# Supplementary Note: Stepwise Changes to a Nanobody Against a TetR Family Transcriptional Regulator

The target is a protein from Sphingomonadaceae annotated as a TetR family transcriptional regulator; the sequence used may be only one domain of it. TetR family proteins are typically DNA-binding repressors that respond to small molecules.

Target sequence: MKTIAIFSSLAALALTACDTPAEEPPVVEEKLGDYSAVGTEPGWAVDIKGEEIAFTSQSGNDFTLAVQRMKKTDDGWEVKGFSDRHNINIYITTGVECNDGMSDRVYADTVKIEASENGTLNGCGGAFTESDAGPSA

The site combines strands and loops. The strand residues are S36 to G39, W44 to D47, A54, T56, S57 and F128; the loop residues are T40, E41, G43, D100 to R105, Y107 and Q58. It offers greasy and aromatic surface (V38, W44, M102, Y107, F128) beside acidic side chains (E41, D47, D100, D104).

The binder is a nanobody, a single antibody domain that reaches its target mainly through three loops, CDR1 to CDR3. Residues are numbered sequentially along each chain, not by an antibody scheme.

Starting binder: QVQLVESGGGLVQAGGSLRLSCGASGTIFILDWMGWYRQASGKQRELVASIYSRGSTKYADSVKGRFTISRDNAKNTVYLQMNSLKPEDTAVYYCKAGYLDYPKWYWYWGQGTQVTVSS

The predicted pose of the binder on its target:
Amino acid sequence: MKTIAIFSSLAALALTACDTPAEEPPVVEEKLGDYSAVGTEPGWAVDIKGEEIAFTSQSGNDFTLAVQRMKKTDDGWEVKGFSDRHNINIYITTGVECNDGMSDRVYADTVKIEASENGTLNGCGGAFTESDAGPSA
Amino acid sequence: QVQLVESGGGLVQAGGSLRLSCGASGTIFILDWMGWYRQASGKQRELVASIYSRGSTKYADSVKGRFTISRDNAKNTVYLQMNSLKPEDTAVYYCKAGYLDYPKWYWYWGQGTQVTVSS
């Protein structure tokens, strides 16, 4: 009886085949990181740093809130903050270039703000370049 | 540190004209936005006209066609030419200026100048 058969057990193989469960690597949550936006008519600015939203406006309704939600969307990002006194929703459309209407700056993103005391505000966000298009007509 | 000083207010008969000036001092930067607000007695302050450093302007509906805003960027000075004045234009007129150092706006107010339009 020499058939060692051997196999060997191969048996082992059996397991190996499809048995290695692919542990999916941990999904790294995307974060917007530090982000800034600005608008004109009326003038406003938002600055998101360290999970904190600082909002300033021409009307003087300034506030600071903690980020309560930050969500990646199909078109960009949605950031929300609220307290007993203030509520702000920030909608970022990434890659839709935006001019602030007062300069040659071209911002990477278009931004819409909904703030409880200011209503809907429109503007620009992210990094900018200054257009070198030469003299305007 | 930036200071805005208005001038050119006063008493004028209805149908007359005035020219307001507002000069900025205490800065080496061209102010991005300059404008005029007014406040009549017992009323809320309202934007009358505004102008950006690149020349874009905006007017309240009540003054369109009668008032003209202009600026001299080299002097950081804004002007409001007020024609065909009405008693309803009587108010304290305030200069306001804004400077954007992205991502932060800085806002400055003048102390106001009285405009009185008699009927």
């Amino acid at each position: 009886m020499k058939t060692i058969a051997i196999f060997s057990s191969l048996a082992a193989l059996a397991l190996t085949a499809c048995d290695t469960p692919a542990e999916e690597p941990p999904v790294v949550e995307e974060k917007l990181g530090d982000y800034s936006a600005v608008g004109t008519e009326p003038g406003w600015a938002v600055d998101i740093k360290g999970e904190e939203i600082a909002f300033t406006s021409q009307s003087g309704n300034d506030f600071t809130l903690a980020v309560q939600r930050m969500k990646k969307t199909d078109d960009g990002w949605e950031v929300k903050g609220f307290s007993d006194r203030h509520n702000i929703n920030i909608y970022i459309t990434t890659g839709v270039e935006c001019n602030d209407g007062m300069s040659d700056r071209v911002y990477a993103d278009t931004v819409k703000i909904e703030a409880s005391e200011n209503g809907t505000l429109n503007g620009c966000g992210g990094a900018f370049t200054e257009s070198d298009a030469g003299p305007s007509a | 540190q930036v200071q805005l000083v208005e001038s050119g207010g006063g008493l004028v008969q209805a149908g007359g004209s005035l020219r307001l000036s507002c000069g900025a001092s205490g800065t080496i930067f061209i102010l991005d936005w300059m404008g005029w607000y007014r406040q009549a007695s017992g009323k809320q302050r309202e934007l009358v006209a505004s102008i950006y450093s690149r020349g874009s302007t905006k007017y309240a509906d009540s003054v369109k066609g009668r008032f003209t805003i202009s600026r001299d960027n080299a002097k950081n000075t804004v002007y409001l030419q007020m024609n065909s004045l009405k008693p309803e234009d009587t108010a304290v007129y305030y200069c306001k200026a804004g400077y954007l150092d992205y991502p932060k706006w800085y806002w400055y107010w003048g102390q106001g100048t009285q405009v009185t339009v008699s009927s």

Both the structures and the shifts in binding described here are a computational model's predictions; none of them has been observed in an experiment. Each step alters the running best, the most favorable design so far, and is compared with it.

## Step 1: Y52S

Binder Y52 sits in CDR2. Its ring lies against target T40, E41 and M102, and its side chain hydrogen-bonds to the backbone of E41. The change puts a small serine there.

Y52S is predicted to be severely damaging, so Y52 stays. The model does not settle on a reliable placement for S52, so there are no new contacts to read. A likely reason is that serine is too small to replace the tyrosine's broad contact surface.

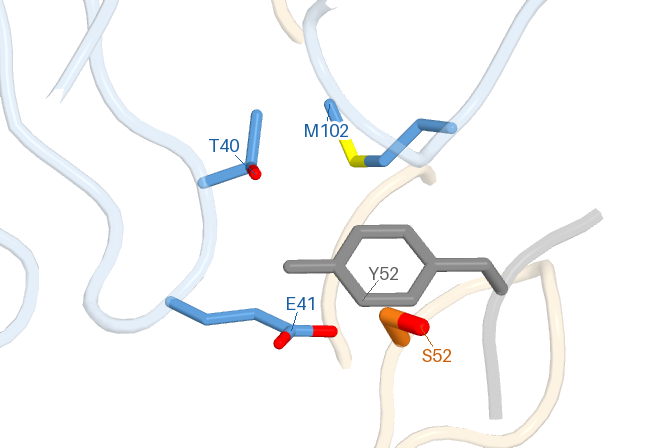
Close-up of Y52S, with the old side chain in gray, the new one in orange and target residues T40, E41 and M102 in blue. Only one of the repeated predictions is pictured each time, with dashes for its possible hydrogen bonds; the text goes by what most predictions agree on, which may be fewer bonds.

## Step 2: S56R

Binder S56, also in CDR2, makes only slight contact with target E41. The change replaces this short side chain with a long, positively charged one.

Predicted affinity increases, and S56R is carried forward in the running best. R56 forms a salt bridge with E41, hydrogen-bonds to T40 and to the backbone of T40 and G101, and rests against G101. Nearby, Y52 moves its hydrogen bond from the backbone of E41 to that of T40 and no longer packs against E41. Opposite charges probably account for much of the gain, since arginine can pair with the acidic E41 where serine cannot.

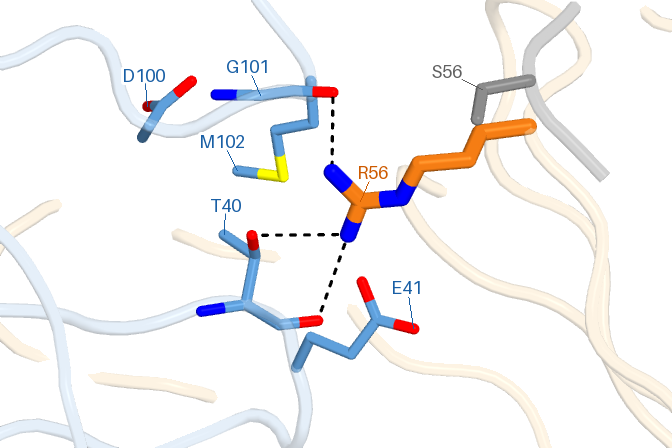
Close-up of S56R with target residues T40, E41, D100, G101 and M102.

## Step 3: R54L

Binder R54 in CDR2 lies against target M102 and S103 and forms a salt bridge with D104. Leucine keeps some bulk but carries no charge.

The modelled interaction gets weaker, by a plain margin, and R54 is retained. L54 still covers M102 and S103, but the salt bridge to D104 is gone. That lost charge pairing is the likeliest cause.

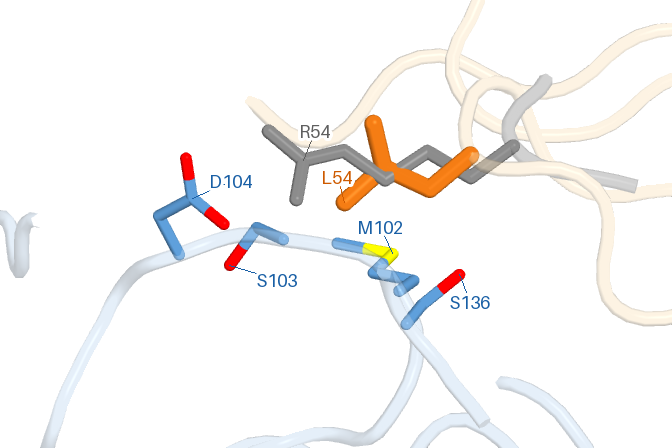
Close-up of R54L with target residues M102, S103, D104 and S136.

## Step 4: D32L

Binder D32 in CDR1 packs against target M102. The change swaps its acidic side chain for a greasy one facing the same methionine.

D32L is expected to reduce affinity sharply, and D32 remains. L32 keeps the contact with M102, so the local picture does not explain the loss. Elsewhere, R56 gives up its hydrogen bonds to the backbone of T40 and G101, and Y52 gives up its own to T40, while Y52 and K58 gain contact with E41 and K58 forms a salt bridge with it. The disturbed CDR2 contacts may be part of the cost.

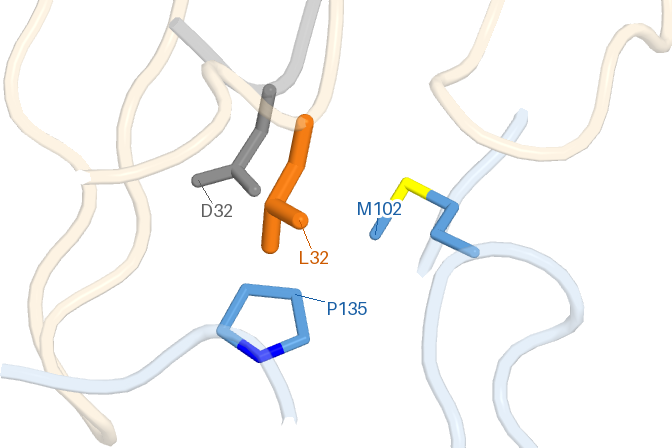
Close-up of D32L with target residues M102 and P135.

## Step 5: Y52H

In the running best, binder Y52 packs against target T40 and M102 and hydrogen-bonds to the backbone of T40. Histidine offers a smaller, more polar ring.

The modelled interface deteriorates badly, and Y52 stays. H52 keeps the hydrogen bond and the contact with T40, but touches E41 instead of M102. R56 also loses its hydrogen bonds to the backbone of T40 and G101, and Y37 loses one to Q58. Histidine's smaller, more polar ring is probably a poorer partner for the greasy M102.

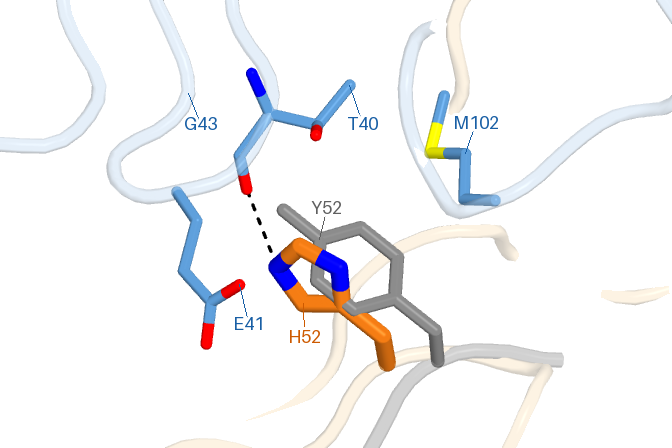
Close-up of Y52H with target residues T40, E41, G43 and M102.

## Step 6: L100A

Binder L100 in CDR3 packs against target V38 and M102, both hydrophobic. Alanine is hydrophobic too, but much smaller.

The change is predicted to be highly damaging, and L100 is kept. The model gives no dependable position for A100. The loss of greasy bulk facing V38 and M102 is the simplest explanation.

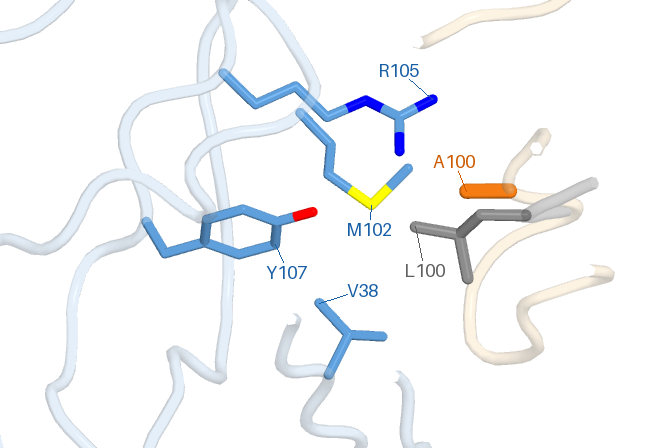
Close-up of L100A with target residues V38, M102, R105 and Y107.

## Step 7: L100F + P103R + W105V

Three CDR3 residues change together. Binder L100 covers target V38 and M102; P103 touches S36 and D47; W105 packs against V38, G43, W44, A45 and M102 and hydrogen-bonds to the backbone of G39 and W44.

Predicted affinity decreases heavily, and none of the three is adopted. No trustworthy arrangement emerges for the new residues. Valine cannot match tryptophan's size or its side-chain hydrogen bonding, which may matter here, but the step does not separate the three effects.

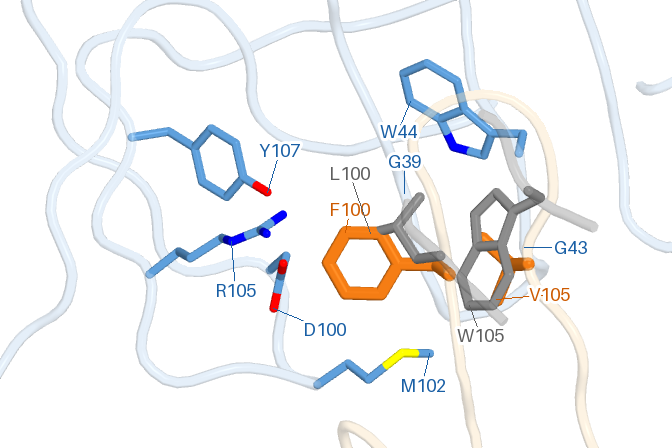
Close-up of W105V and L100F with target residues G39, G43, W44, D100, M102, R105 and Y107.

## Step 8: Y102S

Binder Y102 in CDR3 packs against target S36, A37, V38, Y107 and F128, and hydrogen-bonds to the backbone of S36 and G126. Serine removes the ring.

With S102, the modelled interaction becomes far weaker, and Y102 stays in the running best. The new side chain has no confidently modelled position. Serine is polar but probably too small to fill the space beside the aromatic Y107 and F128.

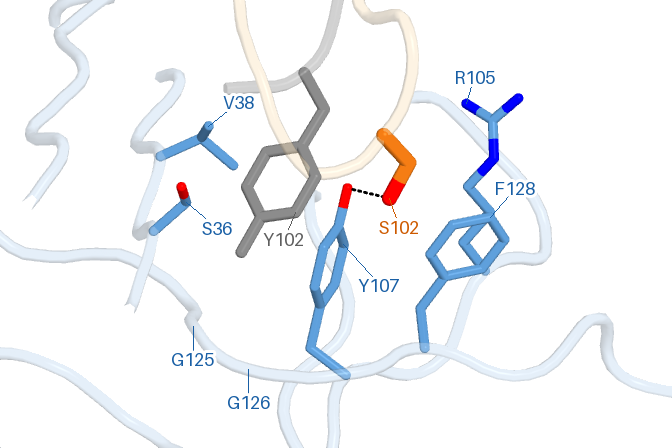
Close-up of Y102S with target residues S36, V38, R105, Y107, G125, G126 and F128.

## Step 9: Y102E

The same binder tyrosine, with the same contacts, now becomes glutamate, which is longer than serine and negatively charged.

Y102E is predicted to be strongly damaging and is not kept. Again the model cannot place the new residue with confidence. A charged side chain is likely a poor substitute for an aromatic ring against V38, Y107 and F128.

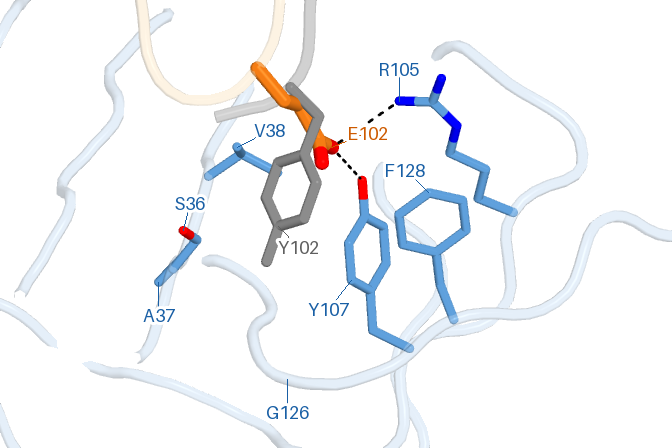
Close-up of Y102E with target residues S36, A37, V38, R105, Y107, G126 and F128.

## Step 10: Y102K

Lysine brings a long, flexible side chain with a positive charge to binder position 102, in place of the tyrosine that packs against the same strand residues and Y107.

A large fall in affinity is expected, and Y102 remains. K102 has no well-defined modelled placement either. Like glutamate, lysine lacks the ring and adds charge, a probable mismatch for this largely greasy patch.

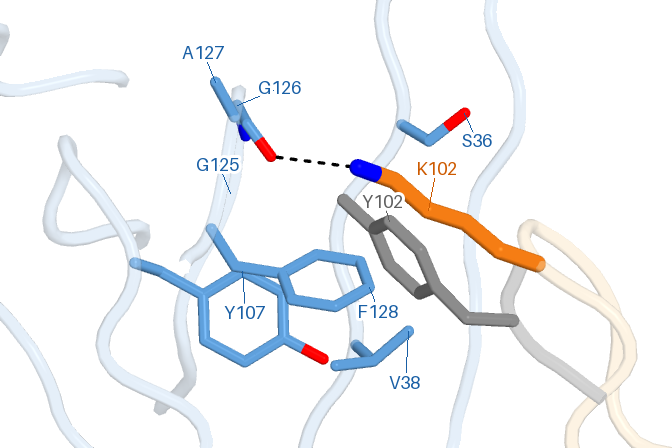
Close-up of Y102K with target residues S36, V38, Y107, G125, G126, A127 and F128.

## Step 11: P103F

Binder P103, next to Y102 in CDR3, touches target S36 and D47. Phenylalanine puts a large aromatic side chain at this position.

The change is predicted to be advantageous, and F103 joins R56 in the running best. F103 now packs against S36, A37, V38, Y107 and F128, the surface that Y102 covered before. Y102 loses its packing on S36 and its hydrogen bond to that residue's backbone, and D32 loses contact with M102, while the backbone of W105 gains a hydrogen bond to T56. The improvement plausibly comes from a greasy ring meeting a greasy, aromatic patch.

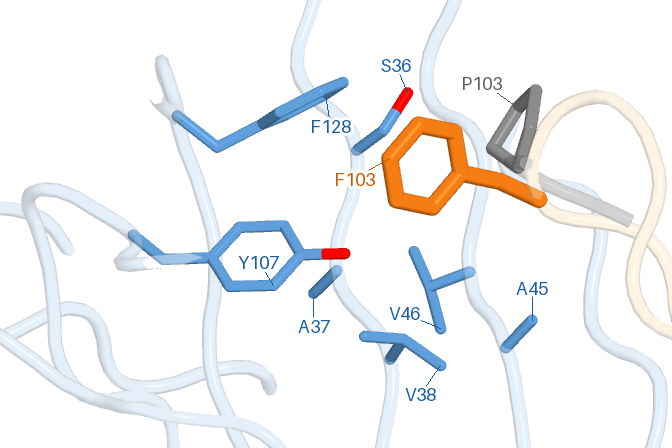
Close-up of P103F with target residues S36, A37, V38, A45, V46, Y107 and F128.

## Step 12: R56T

Binder R56 pairs with target E41 through a salt bridge, hydrogen-bonds to T40 and to the backbone of T40 and G101, and packs against E41 and G101. Threonine is short and uncharged.

Predicted affinity drops steeply, and R56 is retained. T56 only grazes G101, and Y102 picks up a contact with target K49. Losing arginine's charge and reach probably explains the result.

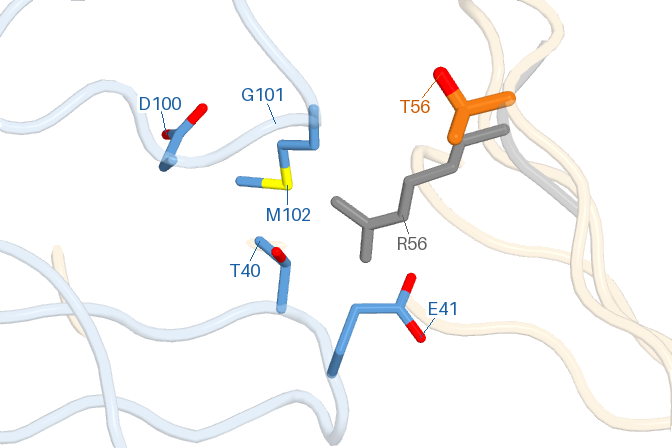
Close-up of R56T with target residues T40, E41, D100, G101 and M102.

## Step 13: Y52F

Phenylalanine keeps the ring of binder Y52 but lacks its hydroxyl group. The tyrosine packs against target T40 and M102 and hydrogen-bonds to the backbone of T40.

The modelled interface deteriorates plainly, though less than with serine or histidine, and Y52 stays. F52 still packs against T40 and M102, but its hydrogen bond is gone, as is the one from R56 to the backbone of T40. The missing hydroxyl is the likely cause.

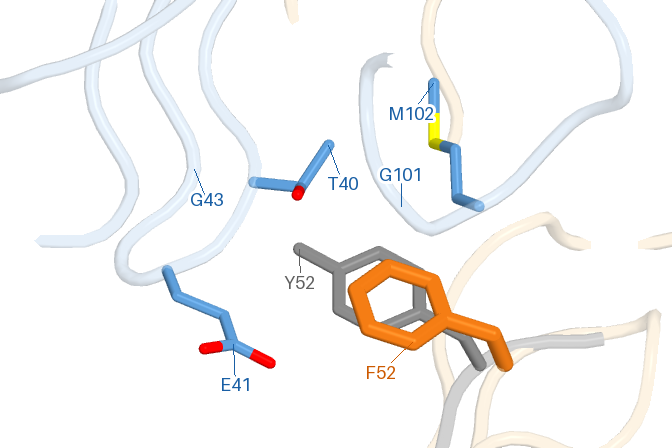
Close-up of Y52F with target residues T40, E41, G43, G101 and M102.

## Step 14: L100F + Y102S + K104R

Three CDR3 residues change at once. Binder L100 packs against target V38 and M102; Y102, since F103 arrived, only brushes D47; K104 lies against T56.

Together the changes are expected to enhance affinity, and all three enter the running best. F100 covers V38 and M102 as leucine did, S102 still only skims D47, and R104 lightly meets A45, A54 and T56. These contacts do not clearly explain the gain, and its source among the three remains open.

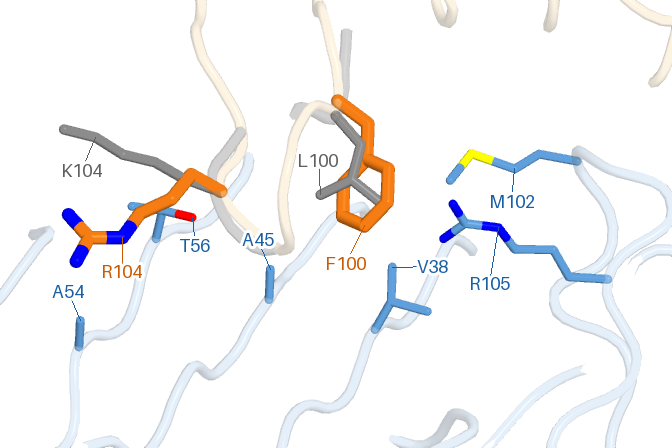
Close-up of L100F and K104R with target residues V38, A45, A54, T56, M102 and R105.

## Step 15: F103R

Binder F103 packs against target S36, A37, V38, D47, Y107 and F128. Arginine is also long, but charged, and could in principle pair with D47.

The modelled interaction gets much weaker, and F103 is kept. No clear placement is found for R103. Whatever D47 might offer, a charged side chain probably suits the surrounding greasy surface poorly.

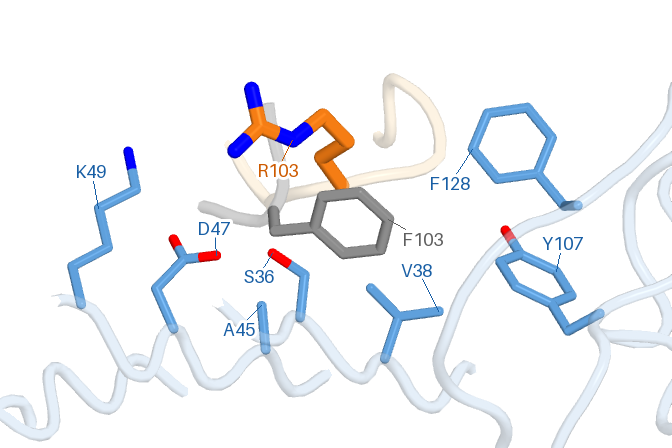
Close-up of F103R with target residues S36, V38, A45, D47, K49, Y107 and F128.

## Step 16: R56S + Y99R + F103P

This step changes CDR2 and CDR3 together. Binder R56 holds target E41, T40 and G101; Y99 has no steady contact with the target; F103 covers the patch from S36 to V38 with D47, Y107 and F128.

The combination is predicted to be very damaging, and none of it is adopted. The binder shifts on the target. S56 and R99 make no lasting contact, and P103 reaches only Y107 and F128. Losing arginine's charge and phenylalanine's bulk fits the decline, but the shares cannot be separated.

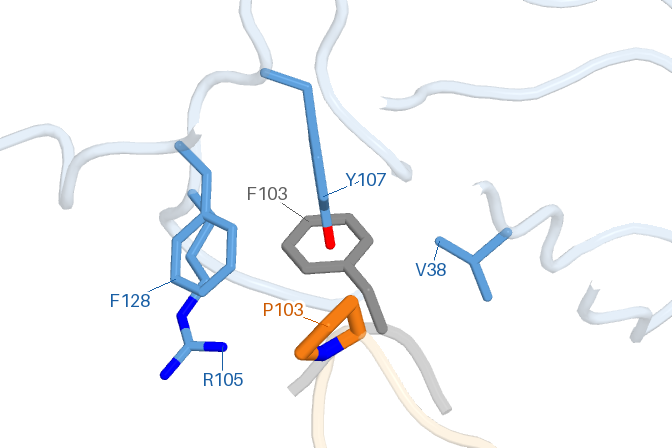
Close-up of F103P, with the old binder laid onto the new pose and target residues V38, R105, Y107 and F128.

## Step 17: R56S + F100L + W107F

Binder R56 again holds target E41, T40 and G101; F100 packs against V38 and M102; W107 packs against G43, S57 and Q58 and hydrogen-bonds to the backbone of S57.

Predicted affinity decreases greatly, and the running best stands. S56 scarcely meets E41, L100 keeps V38 but not M102, and F107 loses G43 and the hydrogen bond. The lost salt bridge is a likely contributor, in line with R56T alone; what the other two add is unresolved.

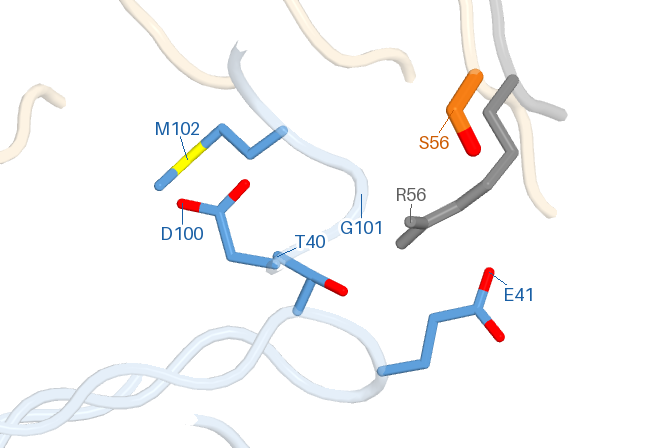
Close-up of R56S with target residues T40, E41, D100, G101 and M102.

## The overall best design

The best design is the one reached at step 14, carrying S56R, P103F, L100F, Y102S and K104R. Its predicted affinity is far above that of the starting binder.

Final binder: QVQLVESGGGLVQAGGSLRLSCGASGTIFILDWMGWYRQASGKQRELVASIYSRGRTKYADSVKGRFTISRDNAKNTVYLQMNSLKPEDTAVYYCKAGYFDSFRWYWYWGQGTQVTVSS

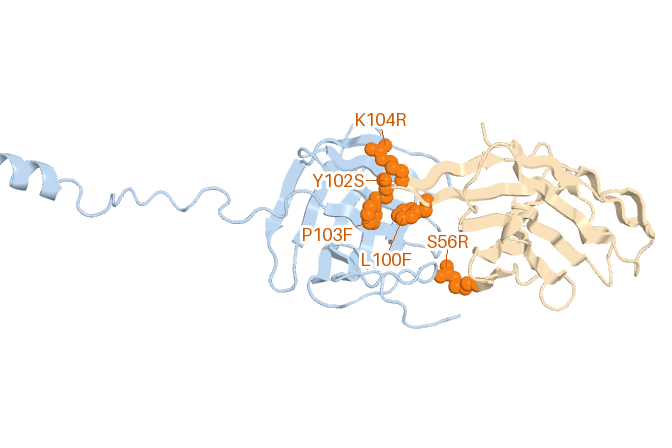
The whole final complex, with the target in pale blue, the binder in pale orange and the side chains that differ from the start shown as orange spheres.

## What this target wants from a binder

The predictions favor a binder that matches charge at the target's acidic loops and lays greasy, aromatic surface over its strands. In CDR2, position 56 favors arginine, which answers E41; short, uncharged replacements fare badly, alone or in combination. Position 54 also favors arginine, for D104. Position 52 favors tyrosine, whose ring and hydroxyl both appear to count: phenylalanine costs less than histidine or serine.

In CDR3, position 103 favors phenylalanine against V38, Y107 and F128, and arginine is a poor replacement. Position 102 depends on its neighbor. Beside P103, tyrosine is needed and serine, glutamate and lysine all fail in the model; beside F103, serine is accepted as part of a favorable combination. Position 100 needs greasy bulk for V38 and M102, with alanine too small, but whether phenylalanine beats leucine is not isolated.

Some advice stays tentative. Tryptophan at 105 and 107 makes extensive contacts and is best kept, although its replacements were tried only alongside other changes. Aspartate at 32 is also safer left alone, for reasons the contacts do not make clear. Above all, the predictions argue against trimming the side chains that fill the greasy patch, placing charge there, or removing the arginines that face E41 and D104.